# Substitutions in a nanobody against a VRR-NUC domain protein

The target is a VRR-NUC domain-containing protein from Rhodobacterales, and the sequence used may represent just one of its domains. The site consists of an exposed β-strand, the helices on either side of it and nearby loops.

Target sequence: MTNKKGNPEADIQRPIVKDLRRLLLPPFYVHHSANEVRAGGEQARRRQAILLGMGIHTGFSDLLVAQRLPIWERPLLLYMEVKTETGCLTPAEIEFRDLVELMGWPFVIVRSSVDALEAVTAHGFATRMKRAL

Starting nanobody: QVQLVESGGGSVQPGESLRLSCQASGRISSFKAMAWYRQAPGKQRELVARITSNGITEYGDSAWGRFTISRDNTRNTVYLQMTSLNVEDTAVYYCNGLLPDPRHPTTYEVYWGRGTQVTVSS

All structures and binding effects described here came from computation, not from experiment. Numbering runs sequentially along each chain and follows no antibody scheme. Residues belong to the nanobody unless marked as the target's.

In the starting model, CDR3 lay along the target's strand, with the backbones of Thr106 and Tyr108 hydrogen-bonded to the target's Phe107 and Ile109. Glu109 formed a salt bridge with the target's Arg111, and His104 reached the target's helical Arg97 and Glu101. Lys32, Ala33, Tyr37, Arg50, Val110 and Trp112 met the other helix, between the target's Val114 and His123. Each candidate was made from, and compared with, the current lead, initially this design.

## Candidate 1: N96H

N96H, in CDR3, was predicted to weaken binding. Asn96 had only grazed the target's Glu118, and the histidine variant could not be placed reliably, so no contacts explain the result. The starting design remained the lead.

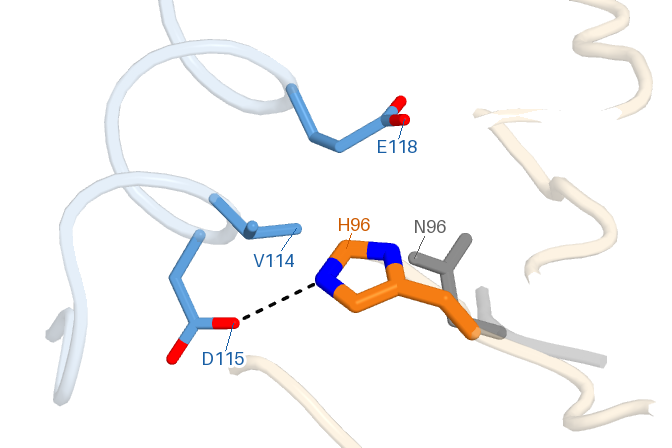
N96H near the target's Val114, Asp115 and Glu118, with the old side chain gray, the new one orange and target residues blue. In every panel, a dashed line is a polar contact in that particular model; the discussion ignores those that don't recur across predictions.

## Candidate 2: T52K and V110A

With T52K in CDR2 and V110A in CDR3, the modelled interaction got much stronger. Thr52 had made no lasting contact, whereas the longer Lys52 hydrogen-bonded to the backbone of the target's Thr121 and lay against that residue and its neighbor Ala122. Lysine may suit the exposed carbonyls near a helix end.

Ala110 kept valine's contact with the target's Asp115. Leu98 now met the target's Ala119, while His104 lost its hydrogen bond to the target's Arg97. Neither substitution was tested alone, and both were carried forward.

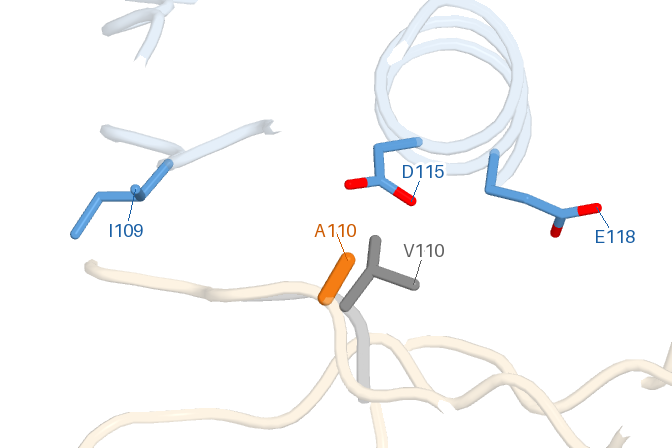
V110A beside the target's Ile109, Asp115 and Glu118.

## Candidate 3: N96H

Made on the new lead, N96H came out ahead in the prediction and was kept. Asn96 had skimmed the target's Asp115 and Glu118; His96 hydrogen-bonded to the first and rested against the second. Ala110 also gained a backbone hydrogen bond with the target's Ile109.

The contrast with candidate 1 shows that context matters. Perhaps the smaller Ala110 left room for the ring, or Lys52 steadied the pose.

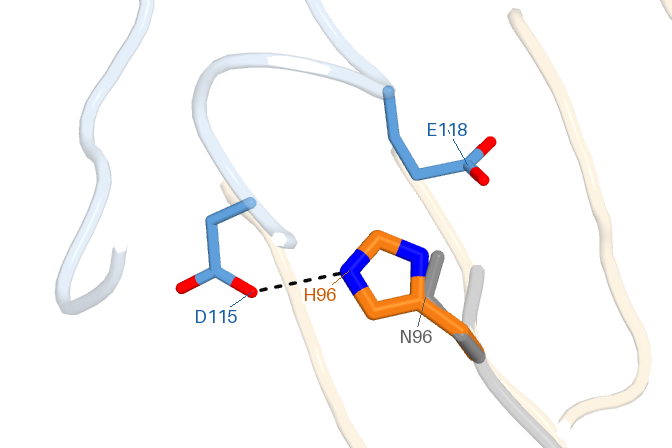
N96H with the target's Asp115 and Glu118.

## Candidate 4: A35R and R50P

Predicted binding was far weaker with A35R in CDR1 and R50P in CDR2. Arg35 formed a salt bridge with the target's Glu118, which alanine had hardly reached. However, Pro50 lost Arg50's bridge to that same glutamate and its contact with the target's Thr121, and Lys52 lost its hydrogen bond and some packing. Proline may have distorted the strand leading to Lys52, or Arg35 may have crowded the interface.

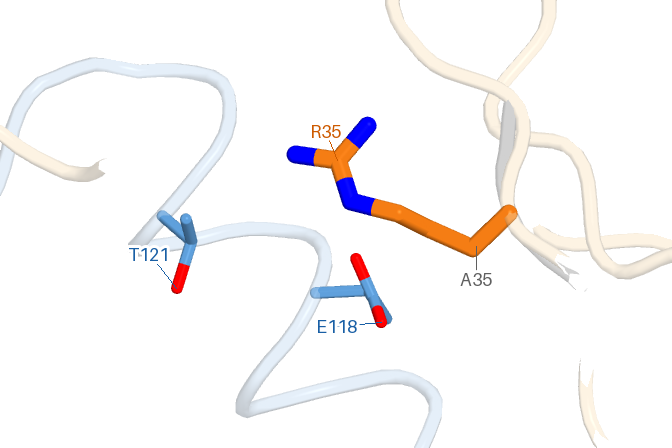
A35R with the target's Glu118 and Thr121.

## Candidate 5: L98Y and T106V

The CDR3 pair L98Y and T106V fell far behind in the prediction. Leu98 had touched the target's Ala119; Tyr98 also reached the target's Val108, Ala122 and His123, hydrogen-bonding to the histidine. Val106 kept its strand pairing and added contacts with the target's Glu101 and Trp105, and Asp61 met the target's Lys130.

Ala110, though, lost its backbone bond. The added bulk may have disturbed the pairing, but the contacts alone poorly explain so large a drop.

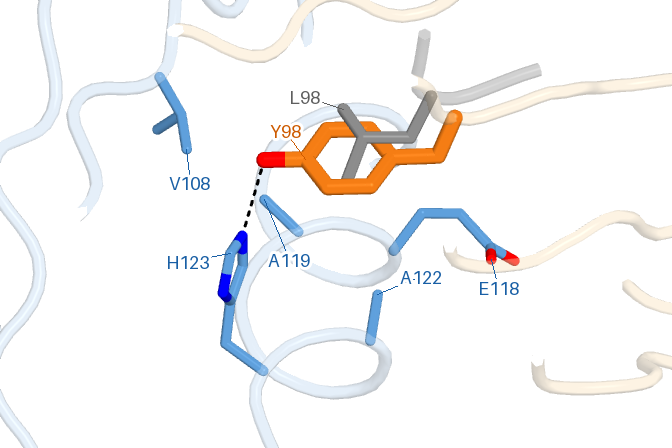
L98Y among the target's Val108, Glu118, Ala119, Ala122 and His123.

## Candidate 6: P105R

P105R, in CDR3, left predicted binding essentially unchanged. Proline had scarcely touched the target's Glu101 and has no backbone NH to offer; Arg105 bonded to it through the backbone. Meanwhile, His104 switched its hydrogen bond from the target's Glu101 to the target's Asp98, so the changes may have cancelled out. The current lead stayed.

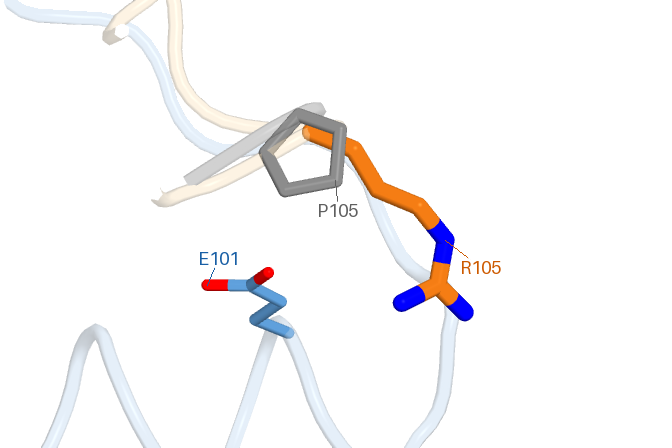
P105R next to the target's Glu101.

## Candidate 7: A33S, H96N and A110I

Combining A33S in CDR1 with H96N and A110I made the modelled interaction much weaker. Ser33, like alanine, stayed at the margin of the interface. Asn96 gave up histidine's hydrogen bond to the target's Asp115, and Ile110 reached the target's Glu118 but lost the backbone bond with the target's Ile109. Lys52 and Leu98 also lost packing, suggesting that the branched isoleucine may have nudged the helix away.

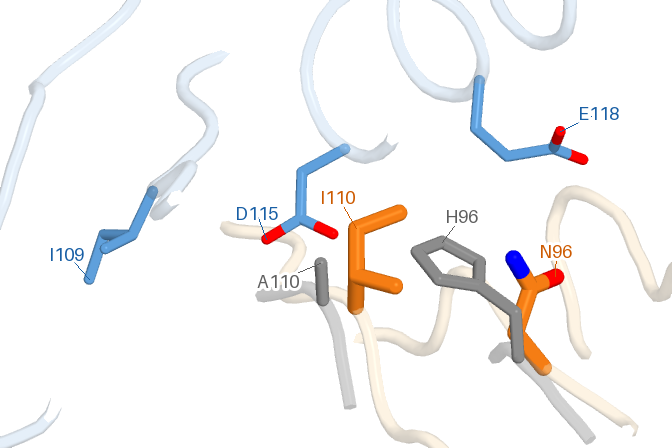
A110I and H96N near the target's Ile109, Asp115 and Glu118.

## Candidate 8: H96N, P105T and A110P

Together, H96N, P105T and A110P were predicted to weaken binding. Asn96 again lacked the hydrogen bond to the target's Asp115, and Thr105 made no stable contact. Pro110 still touched that aspartate but, having no backbone NH, no longer paired with the target's Ile109. Either lost bond could have contributed.

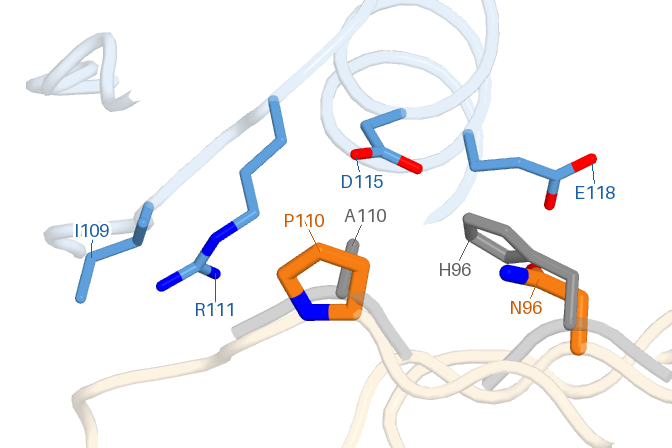
A110P and H96N with the target's Ile109, Arg111, Asp115 and Glu118.

## Candidate 9: E58D and E109R

E58D in CDR2 with E109R in CDR3 came out far behind in the prediction, with no dependable pose. Glu58 had been peripheral, whereas Glu109 had lain against the target's Ile109 and bridged to the target's Arg111. Setting one arginine opposite another is the likelier cause, though it was not isolated.

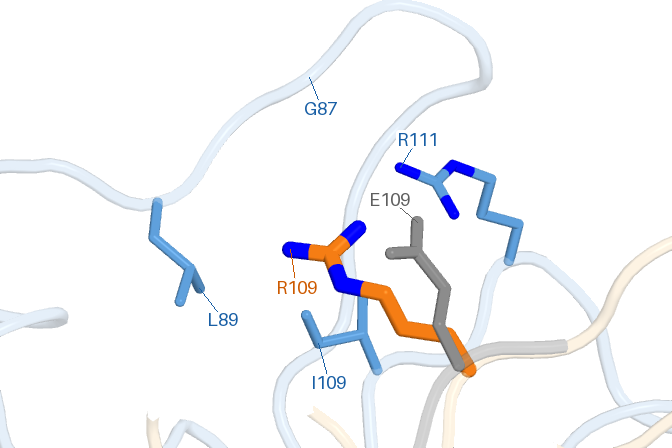
E109R laid onto the lead's pose, with the target's Gly87, Leu89, Ile109 and Arg111.

## Candidate 10: H96S, T107S and E109Y

Predicted binding dropped sharply with H96S, T107S and E109Y, and the complex could not be modelled with confidence. All the replaced residues had made contacts: His96 with the target's Asp115 and Glu118, Thr107 with the target's Arg97, and Glu109 with the target's Arg111. The serines may have been too short, and tyrosine cannot supply glutamate's charge.

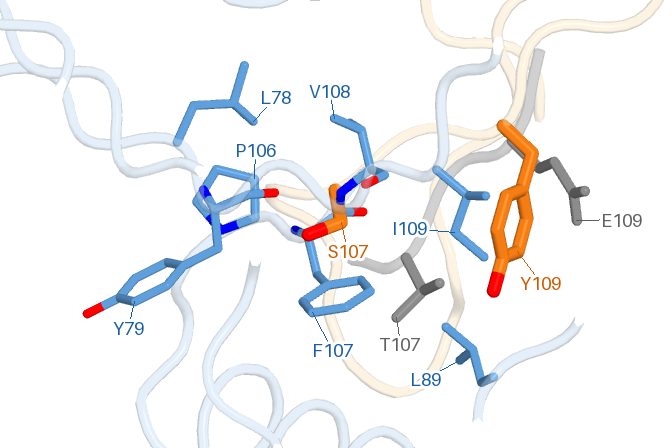
E109Y and T107S laid onto the lead's pose, with target residues including Phe107, Val108 and Ile109.

## Candidate 11: R50N and Y108A

R50N with Y108A came out about level in the prediction and was not kept. Asn50 replaced the salt bridge to the target's Glu118 with a hydrogen bond, and Lys52 lost its bond to the target's Thr121. Ala108 gave up the ring's packing against the target's Val108 and His123 but preserved the strand pairing. This suggests that the backbone at position 108 matters more than the ring.

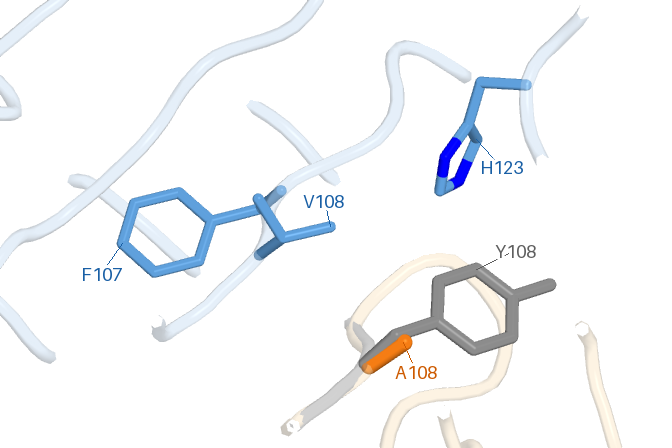
Y108A opposite the target's Phe107, Val108 and His123.

## Candidate 12: R50V and T106K

The modelled interaction got weaker with R50V and T106K. Val50 only brushed the target's Glu118 and, unlike arginine or asparagine, offered it no polar partner, a plausible cost. Lys106 stayed paired with the strand and gained packing and a backbone bond with the target's Glu101, while His104 lost its bond there. Lys52 also lost packing. Leu47 and Glu58 reached the target's Arg131, the latter through a salt bridge, but this did not compensate.

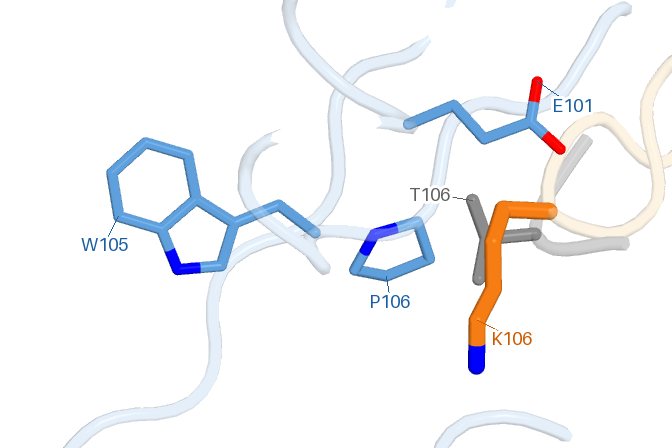
T106K with the target's Glu101, Trp105 and Pro106.

## Candidate 13: Y108Q and E109S

Y108Q plus E109S was predicted to weaken binding greatly, and no reliable pose emerged. The pair removed both the aromatic ring and the acid facing the target's Arg111. Since alanine had been tolerated at position 108, suspicion falls mainly on losing Glu109, as in candidates 9 and 10.

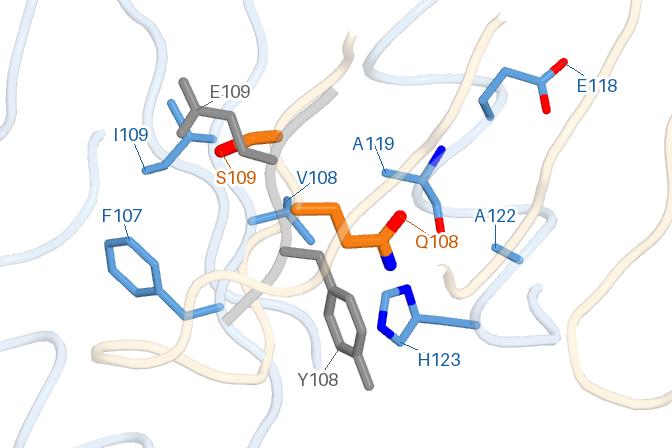
Y108Q and E109S laid onto the lead's pose, with target residues including Phe107, Val108, Ile109 and His123.

## Candidate 14: T107R and Y108G

With T107R and Y108G, predicted binding was much weaker and the pose uncertain. Thr107 had rested against the target's Arg97, which an arginine might repel. Glycine, being more flexible than alanine, might also have loosened the strand pairing made by Tyr108.

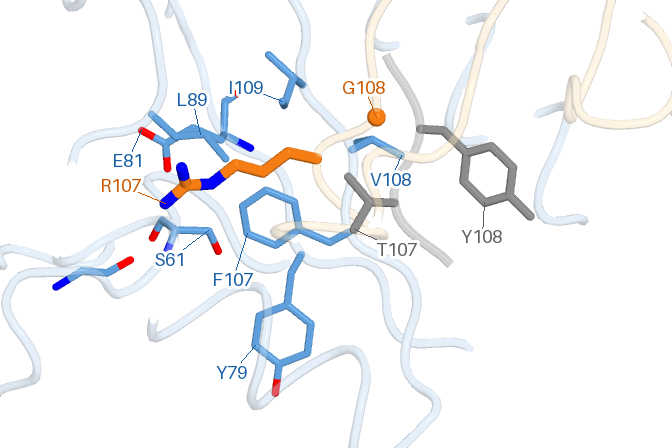
Y108G and T107R laid onto the lead's pose, with target residues including Phe107, Val108 and Ile109.

## Candidate 15: A33V, A35N and A110N

A33V, A35N and A110N together came out behind in the prediction. Val33 made firmer contact with the target's Ala122, and Asn35 hydrogen-bonded to the target's Glu118. Asn110 bonded to the backbone of the target's Ile109, replacing alanine's backbone pairing. Yet Lys52 and His96 both lost their hydrogen bonds, so enlarging these small residues may have displaced more useful contacts.

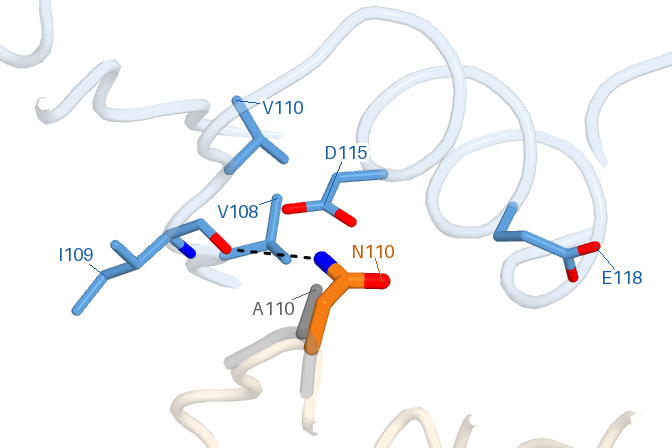
A110N with the target's Val108, Ile109, Val110, Asp115 and Glu118.

## Candidate 16: H104R and P105T

The CDR3 substitutions H104R and P105T made no appreciable difference to predicted binding and were set aside. Arg104 traded histidine's hydrogen bond to the target's Glu101 for a salt bridge with the target's Asp98, but sat close to the target's Arg97. Thr105 and the backbone of Thr106 bonded to the target's Glu101. Repulsion between the arginines may have offset these gains.

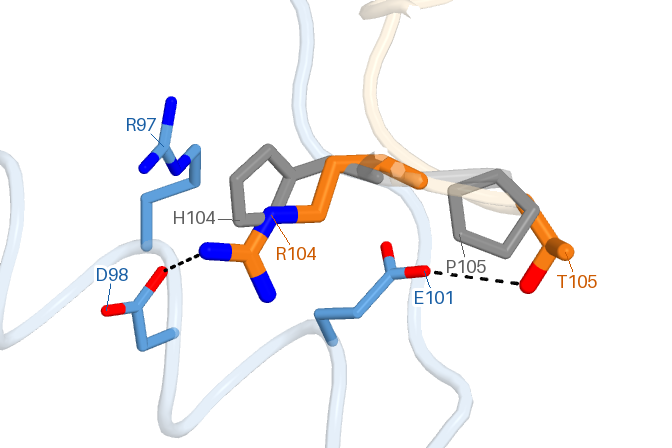
H104R and P105T with the target's Arg97, Asp98 and Glu101.

## Candidate 17: D101L, H104M and P105R

With D101L, H104M and P105R in CDR3, predicted binding was stronger, and all were kept. Asp101 had hardly met the target's Arg97, whereas Leu101 lay against it. Met104 retained histidine's packing against the target's Arg97 and Glu101 without its hydrogen bond. The backbones of Arg105, Thr106 and Thr107 now bonded to that glutamate, and Thr106 touched the target's Gly104.

Nonpolar side chains may suit the aliphatic stems of these charged residues. P105R alone had been neutral, so the gain apparently needed at least one of its companions.

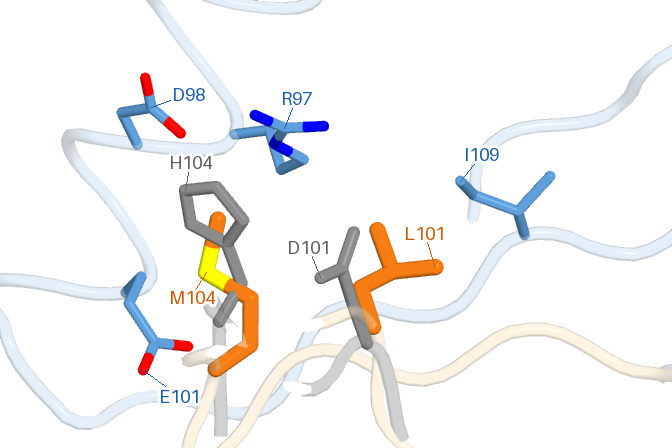
H104M and D101L with the target's Arg97, Asp98, Glu101 and Ile109.

## The resulting design

Candidate 17 was the best overall, carrying T52K, N96H, D101L, H104M, P105R and V110A. Its predicted binding was far stronger than the starting design's, and its interface was modelled with confidence.

Final nanobody: QVQLVESGGGSVQPGESLRLSCQASGRISSFKAMAWYRQAPGKQRELVARIKSNGITEYGDSAWGRFTISRDNTRNTVYLQMTSLNVEDTAVYYCHGLLPLPRMRTTYEAYWGRGTQVTVSS

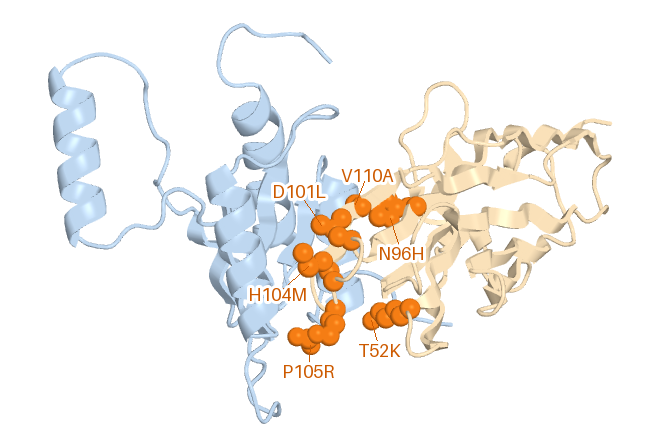
The whole final complex, with the target pale blue, the nanobody pale orange and side chains that differ from the start as orange spheres.

## What this target wants from a binder

The predictions favor a CDR3 whose backbone, at positions 106, 108 and 110, pairs with the target's strand at Phe107 and Ile109. They favor alanine at 110 and glutamate at 109, facing the target's Arg111. Every candidate lacking that glutamate fared badly, although each carried other substitutions.

Along the helix bearing the target's Asp115 and Glu118, the models favor hydrogen-bond donors: Tyr37, Trp112, arginine or possibly asparagine at 50, and His96 once Lys52 and Ala110 are present. Lys52 reaches the backbone of the target's Thr121, with Lys32 and Leu98 packing nearby. At the other helix, they favor Leu101 and Met104 against the target's Arg97, with backbone donors directed at the target's Glu101.

The predictions argue, mostly from combined substitutions, against proline at 50 or 110, glycine at 108, arginine at 107 or 109, and extra bulk at 35, 98 or 110. New contacts tended not to help when they came at the expense of the strand pairing or the bonds to the helix.